# Substitutions in a minibinder designed against Csm2

The target is the CRISPR system Cms protein Csm2 from Spirochaetota, possibly a single domain of it: MMQFYTQGTQNIRPELLGTEAEAAAKKVLNVSPTQMRRIFNQIKSLFQRLEKGESWDKIAPLVQLQKAHIAYTVRRGKKNNSKFEKDWVELEDIIKDGLGSVKTENDYKAFVLFFEALYGFYYAETPQRI

The starting design is an 88-residue minibinder: SEELAKYLKARYAALIPEIVSEVDSLPPEGGEGSVSEAGQAEVRALAREIIAEIRRIFEAGDKTPAQLLALFQALRDEFRAFIAERRQ

Backbone model:
């Protein structure tokens, strides 16, 4: 169960977005950059719809469906990049734990901020071919 | 604050995948709004320079949150303007 808030508050835990996101990124460094970007875009897409004013009632079921989409992406990633299966398993576990802890719109916003931080730490440490 | 500083560094580093995506999306030569092969090479060269700068700032860790936000906006704007100048 991912803890989004400082105990007794609705304030996002700073350590979730810093140290914990950094540690999570280090567990998944060998996930391919193309697939990491695809997963991030899927998560960010629903958040963008919320920012544009779509109701949480419509978005909440789609957030839970993301677990199935991530499982499919991970299954393909493990098949195409089996040498790094453990990084893919870690990524799936992180995302399913986070999405499984989401009950409210603010929970989803907190998860998106966490994953954005993870995504940034990931890209800071992985080489990019240009 | 230490945690916030780490978070903001991560958000600043998230420019890297934005830049990679912009490069991957460059329109091929031969149409309205296209970028020539020479223009694409120039954009890739600038992208490499910007990514290196992002990593240097990330590793140095010597910027305030306000400085990181300003750098993020400036680098993104510079890169996009550079691409726009090379569209035909």

The site is mostly helical. It includes the target's Pro14 to Glu22, a patch around Arg37 and Phe40, and a stretch from Leu113 to the terminal Ile130. The binder's helix 1 lies across these, while helix 2 meets the target's C-terminal end.

All structures and effects here come from computational prediction, and none has been confirmed by experiment. Each step makes substitutions in the incumbent, the best binder so far, and is judged against it.

## The contacts of helices 1 and 2

Q: Step 1 changes Ala13 to Val and Arg55 to Met. Is predicted binding up, down or flat?

A: Down. Ala13 packs against the target's Gly120, and Arg55 hydrogen-bonds to the backbone of the target's Tyr123 and Thr126. Methionine cannot donate those bonds, but the variant has no reliable placement and the two effects cannot be separated.

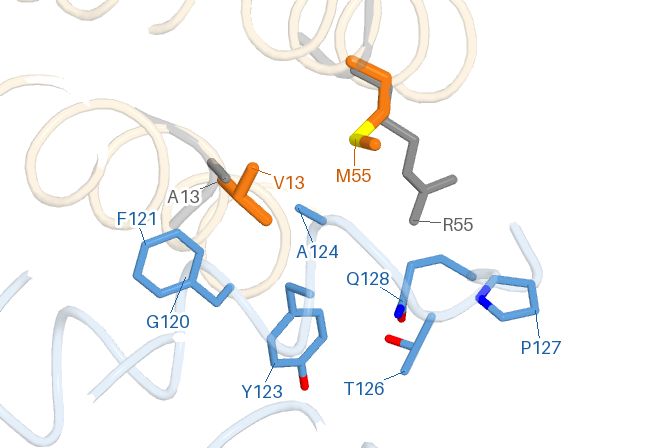
Ala13 to Val and Arg55 to Met, overlaid on the incumbent's pose near target Gly120, Tyr123 and Thr126, with old side chains gray, new ones orange and target residues blue. Only one of the repeated predictions is pictured each time, with dashes for its possible hydrogen bonds; the discussion ignores those that don't recur across predictions.

Q: Is any binding benefit predicted from step 2, Tyr7 to Phe with Arg11 to Tyr?

A: None; the pair is a large liability. Tyr7 rests on the target's Leu17 and Ala117, and Arg11 forms a salt bridge with its Glu116. The variant lacks both a hydroxyl at position 7 and that positive charge. With its pose uncertain, either could be responsible.

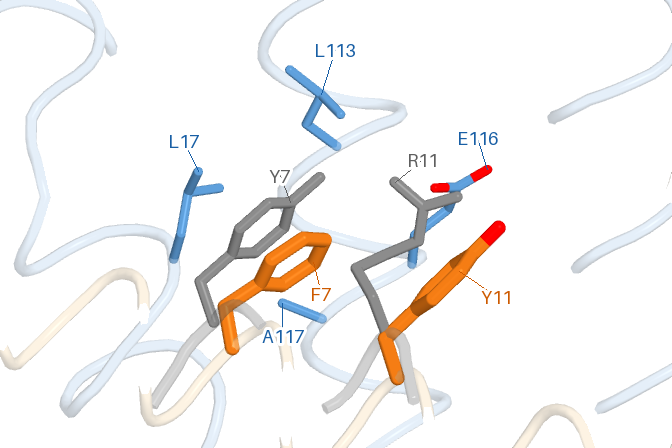
Tyr7 to Phe and Arg11 to Tyr, near target Leu17, Glu116 and Ala117.

Q: Does step 3, Ile16 to Leu, gain or lose predicted affinity?

A: It loses heavily, and no dependable pose emerges. Ile16 packs against the target's Tyr123 and Gln128. Leucine is equally large but branches farther from the backbone, so shape may matter here.

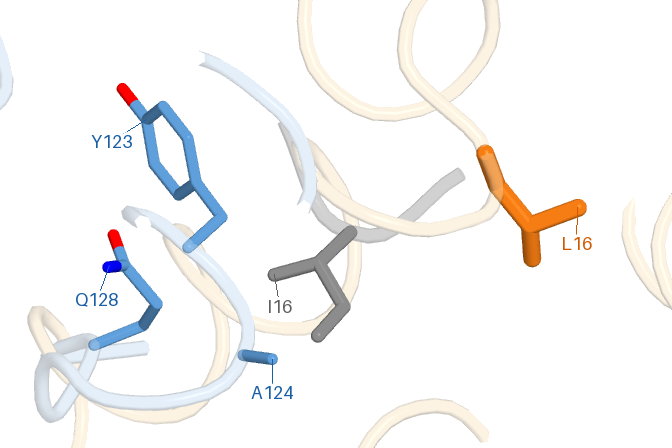
Ile16 to Leu, overlaid on the incumbent's pose beside target Tyr123 and Gln128.

Q: Could step 4, Arg55 to Val, strengthen binding?

A: No, it is predicted to weaken it greatly. Valine is short and nonpolar, so it cannot replace arginine's hydrogen bonds to the target's backbone. That is a plausible cause, though the variant's position on the target is unresolved.

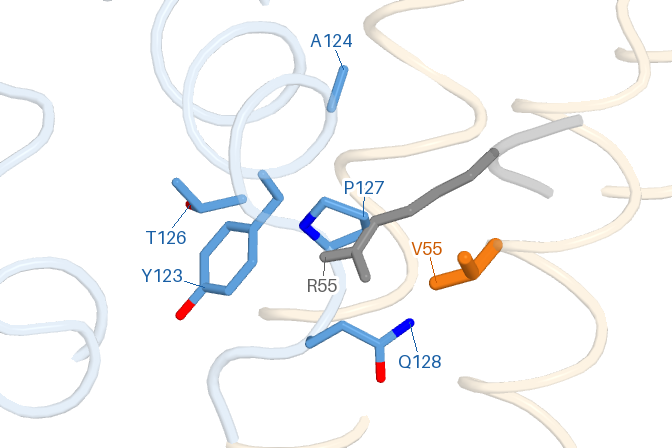
Arg55 to Val, near target Tyr123 and Thr126.

Q: Step 5 changes Lys6 to Val and Arg55 to Tyr. Which way does predicted binding move?

A: Far down, without a trustworthy pose. Lys6 lies against the target's Gly18, hydrogen-bonds to its Thr19 and pairs with its Glu22. Valine can make neither polar interaction, and position 55 again loses its charge. The blame cannot be divided.

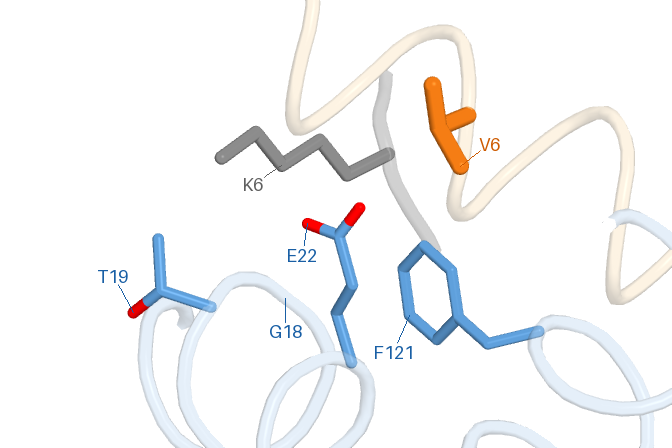
Lys6 to Val, near target Gly18, Thr19 and Glu22.

Q: Does step 6, Arg44 to Asp, offer any binding benefit?

A: No, a large cost is predicted. The binder's Arg44 packs against the target's Ile130. Aspartate has much less carbon chain to offer and reverses the charge. Either may matter, but the modelled complex is too uncertain to say.

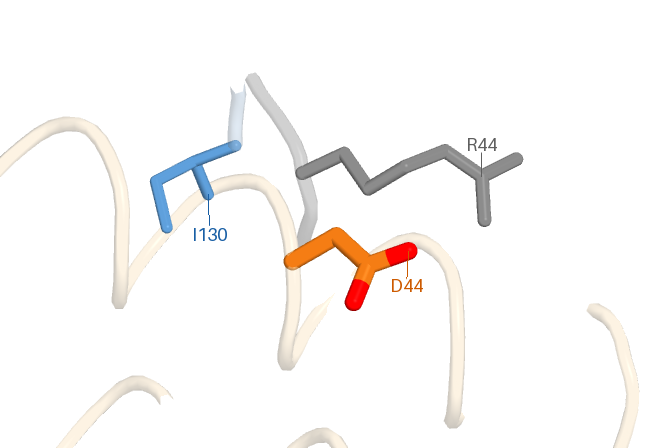
Arg44 to Asp, beside target Ile130.

Q: Is affinity expected to rise or fall in step 7, Lys6 to Phe?

A: It falls sharply, and the binder finds no clear placement. Phenylalanine cannot reproduce lysine's bonds to the target's Thr19 and Glu22. This single substitution suggests that the position needs polar chemistry more than hydrophobic bulk.

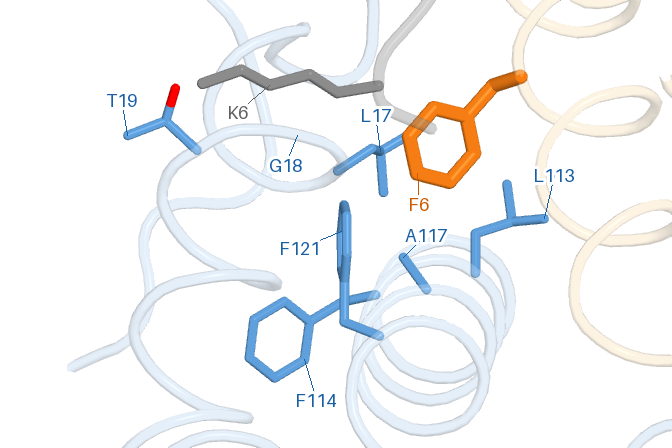
Lys6 to Phe, overlaid on the incumbent's pose near target Gly18, Thr19 and Phe121.

## Around the target's Phe121 and Pro127

Q: Could step 8, Lys9 to Tyr, boost binding?

A: Yes, a large boost is predicted, and this variant becomes the incumbent. Lys9 has no steady partner, whereas Tyr9 packs against the target's Phe121 and Ala124. The ring probably helps by covering this hydrophobic surface.

Other contacts shift too. The binder's Glu18 gains packing on the target's Phe40 and a salt bridge with its Lys44, and binder Arg48 reaches target Gln128. Meanwhile, the binder's Tyr7, Ala10 and Ile16 release the target's Ala117, Gly120 and Tyr123, respectively.

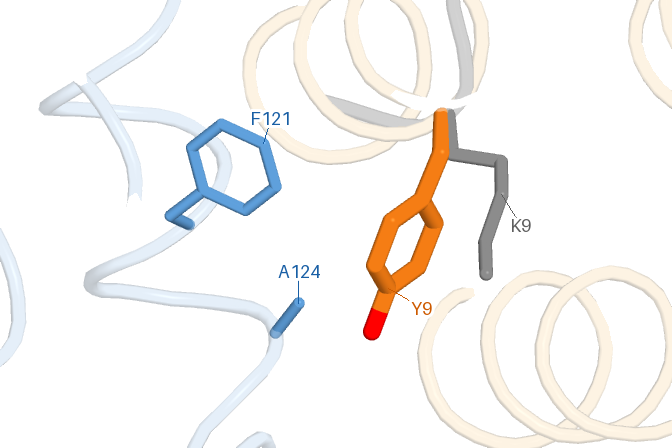
Lys9 to Tyr, with target Phe121 and Ala124.

Q: Step 9 changes Ala10 to Pro. Is predicted binding up, down or flat?

A: Far down, with the pose in doubt. Ala10 sits against the target's Ala117 and Phe121. Proline lacks the backbone hydrogen that a helix uses for bonding, so it may distort helix 1 just where it meets the target.

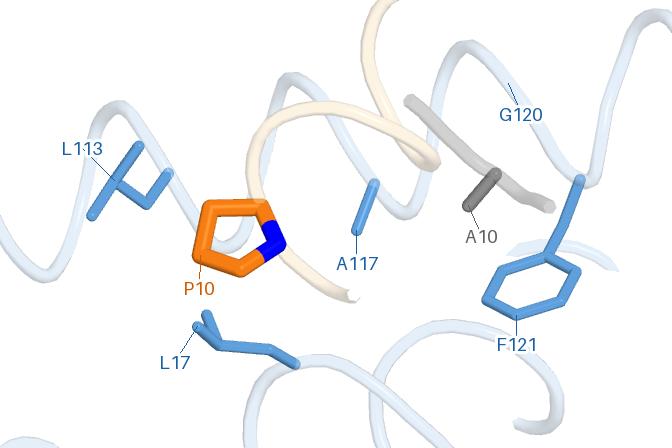
Ala10 to Pro, overlaid on the incumbent's pose near target Ala117, Gly120 and Phe121.

Q: Is there a predicted benefit from step 10, Ala52 to Tyr?

A: None; it is a major liability in this incumbent. Ala52, on helix 2, only grazes the target's Pro127. The variant has no reliable pose, and so slight an original contact does not explain the loss.

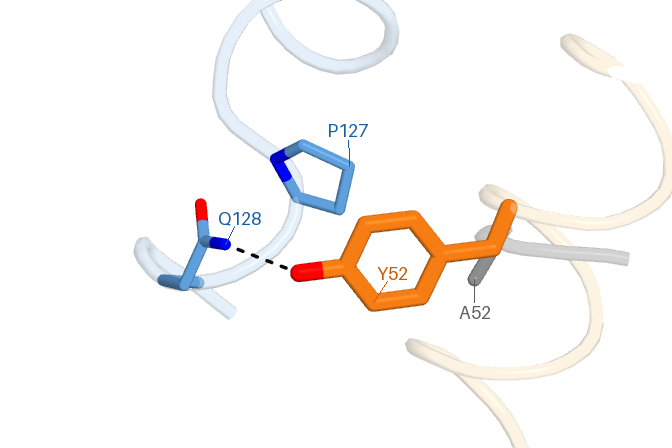
Ala52 to Tyr, near target Pro127 and Gln128.

## From the target's Tyr119 to its C-terminus

Q: Does step 11, Pro17 to Val with Glu29 to Asn, gain or lose predicted affinity?

A: It gains, and both substitutions carry forward. Pro17 packs against the target's Tyr123 and Ile130; Val17 keeps these and adds Tyr119. Valine also restores a backbone hydrogen-bond donor to helix 1. Salt bridges return between binder Arg11 and target Glu116, and between binder Asp24 and target Arg37, although helix 2 sheds some packing.

Loop position 29 has no steady target contact before or after. Val17 is therefore the more obvious explanation, but its effect is not isolated.

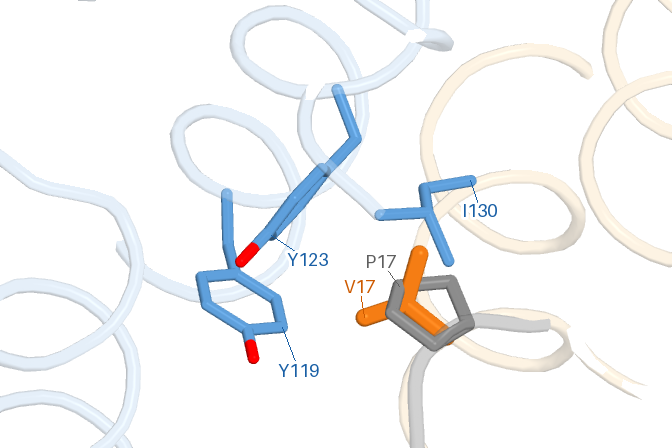
Pro17 to Val, with target Tyr119, Tyr123 and Ile130.

Q: Could step 12, Arg48 to Leu, tighten binding?

A: No, it is predicted to loosen it considerably. Leu48 packs against the target's Pro127 and Ile130, just as arginine does, so the local contacts do not explain the drop. Elsewhere, the salt bridges of binder Arg11 and Asp24 disappear, hinting at a wider shift.

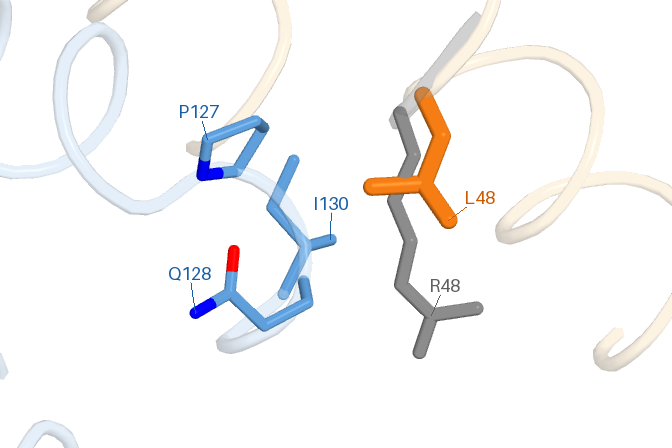
Arg48 to Leu, with target Pro127, Gln128 and Ile130.

Q: Step 13 changes Arg55 to Lys. Where does predicted binding go?

A: It stays about flat, and the incumbent stands. Arg55 now hydrogen-bonds to the backbone of the target's Ala124 and pairs with its Glu125. Lys55 merely brushes Ala124, so those particular bonds seem dispensable. A long, positive side chain may be what counts, although the uncharged replacements were tried in the starting design.

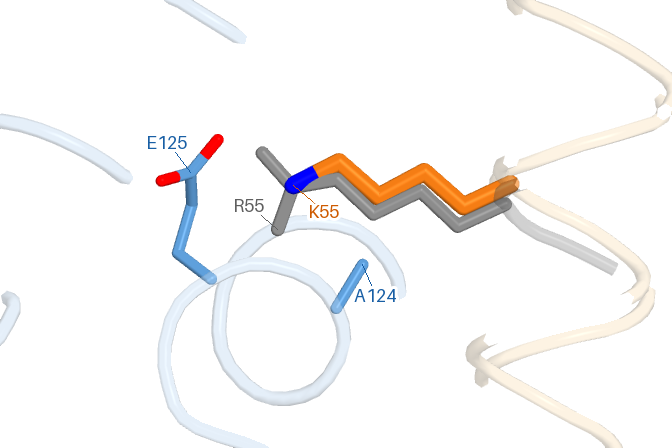
Arg55 to Lys, near target Ala124 and Glu125.

Q: Does step 14, Ala13 to Val alone, bring any binding benefit?

A: Yes, a predicted benefit, and the variant becomes the incumbent. Alanine touches only the target's Gly120, while valine also reaches Tyr123 and Ala124. Glycine has no side chain, and valine plausibly fills the hollow this leaves. The binder's Ala10 regains target Gly120, and its Glu18 bonds to target Tyr119, although the salt bridge from Asp24 is lost.

This casts suspicion on Met55 in step 1, but the surrounding sequence has also changed since then.

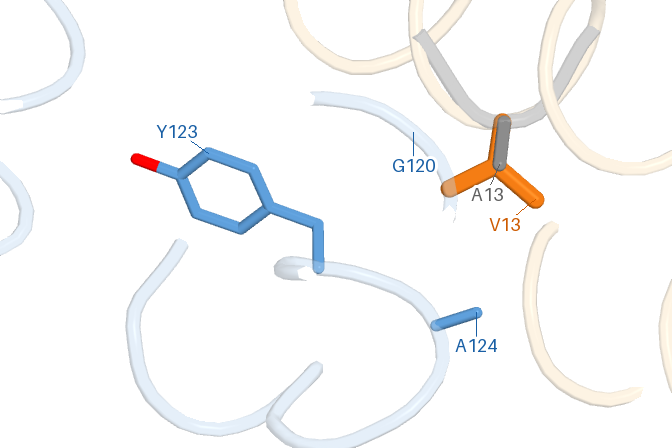
Ala13 to Val, with target Gly120, Tyr123 and Ala124.

Q: Step 15 tries Ala52 to Tyr in this incumbent. Does it gain or lose predicted affinity?

A: Neither, so it is not kept. Ala52 has no steady contact here, whereas Tyr52 packs on the target's Pro127 and hydrogen-bonds to its Gln128. The binder's Glu18 loses its bond to target Tyr119. New contacts need not yield a net gain, and the contrast with step 10 suggests that tolerance depends on the rest of the binder.

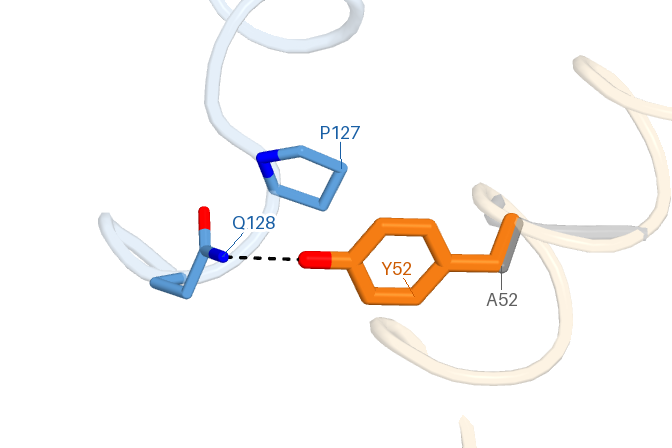
Ala52 to Tyr, with target Pro127 and Gln128.

## Helix 1 and the edges of the site

Q: Could step 16, Glu3 to Lys, improve binding?

A: No, a large reduction is predicted. Glu3 packs on the target's Pro14 and Glu15 and hydrogen-bonds to both the backbone and side chain of its Thr19. Lys3 keeps Pro14 and forms a salt bridge with Glu15, but loses the Thr19 bonds, and binder Lys6 loses its own bond to Thr19. That network appears to be worth more than the new charge pair.

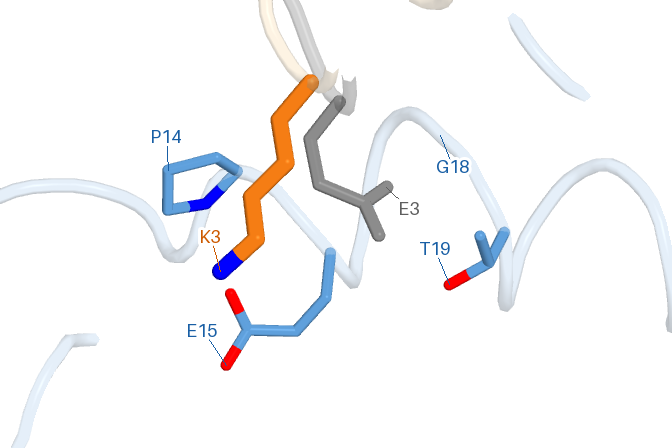
Glu3 to Lys, with target Pro14, Glu15 and Thr19.

Q: Step 17 changes Val13 to Leu and Ala14 to Asn. Is predicted binding up, down or flat?

A: Far down. Leu13 keeps the target's Gly120 and Ala124 but loses Tyr123. Ala14 lightly touches the target's Glu116, Tyr119 and Gly120, whereas Asn14 packs only on Glu116. Both new side chains are larger and may crowd this close approach, and asparagine also favors helices less than alanine. Neither is tested alone.

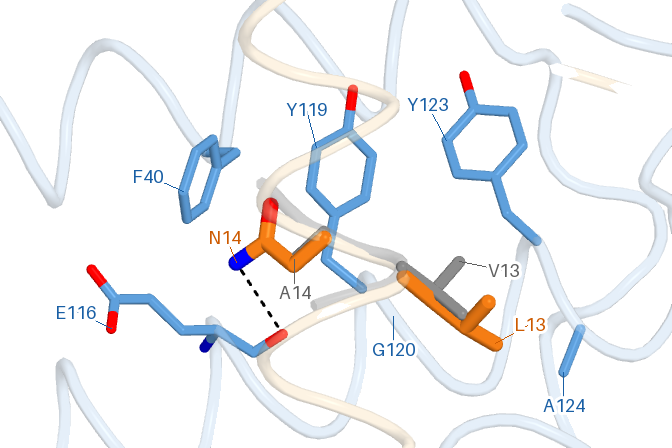
Val13 to Leu and Ala14 to Asn, near target Glu116, Gly120, Tyr123 and Ala124.

Q: Is any binding benefit expected from step 18, Ala52 to Tyr with Asp77 to Asn?

A: No benefit and no real harm, so the incumbent stays. Tyr52 again meets the target's Pro127 and Gln128. Position 77, on helix 3, has no steady target contact in either form. The match with step 15 suggests that Asn77 changes little.

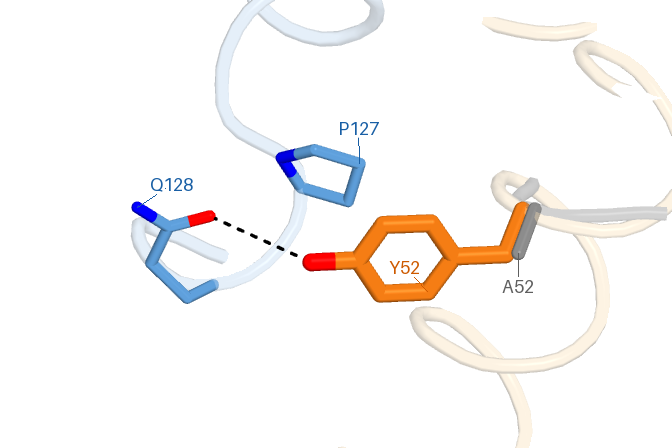
Ala52 to Tyr, beside target Pro127 and Gln128.

Q: Does step 19, Glu18 to Met, raise or lower predicted affinity?

A: It leaves it about level and is not adopted. Met18 still packs on the target's Phe40 but gives up the salt bridge with its Lys44 and the hydrogen bond to its Tyr119. Those bonds may contribute little overall, perhaps because they compete with water.

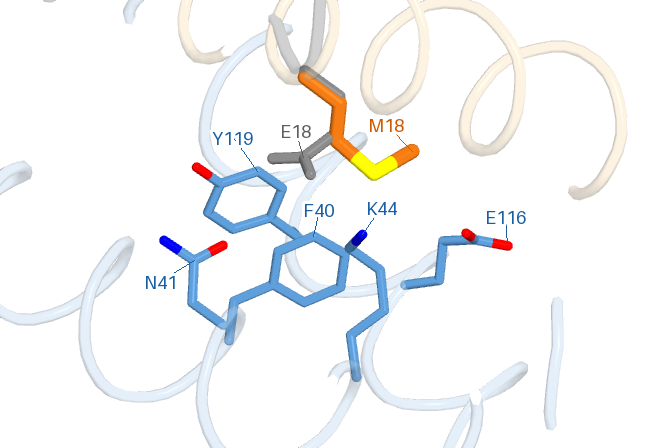
Glu18 to Met, with target Phe40, Lys44 and Tyr119.

## What the target wants from a binder

The best design is the incumbent from step 14: SEELAKYLYARYVALIVEIVSEVDSLPPNGGEGSVSEAGQAEVRALAREIIAEIRRIFEAGDKTPAQLLALFQALRDEFRAFIAERRQ

It carries Lys9 to Tyr, Ala13 to Val, Pro17 to Val and Glu29 to Asn. It is predicted to bind far better than the starting design, with a confidently modelled interface.

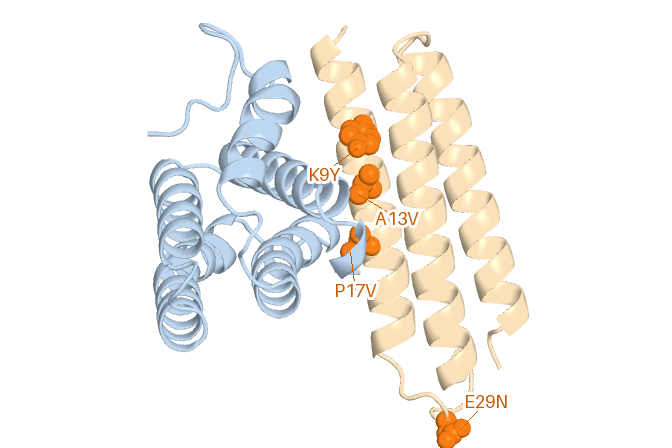
The whole final complex, with the target pale blue, the binder pale orange and the side chains that differ from the start as orange spheres.

The predictions favor a hydrophobic stripe on helix 1, matched closely to the target's surface. An aromatic residue at binder position 9 covers the target's Phe121 and Ala124, a small alanine at 10 sits against its Ala117 and Gly120, and valines at 13 and 17 flank its Tyr123. Near the start of that helix, they favor polar partners: Glu3 and Lys6 for the target's Thr19, with Lys6 also serving its Glu22.

Along the target's C-terminal end, the predictions favor keeping the binder's Arg44 and Arg48, and a long, positive residue at 55. Binder position 18 accepts glutamate or methionine, and tyrosine at 52 is at best neutral.

They argue against proline at 10, leucine at 16 or 48, enlarging 13 and 14 together, reversing the charge at 3 or 44, and hydrophobic replacements at 6. Several of these warnings rest on uncertain poses or earlier incumbents, and may not hold in a different sequence.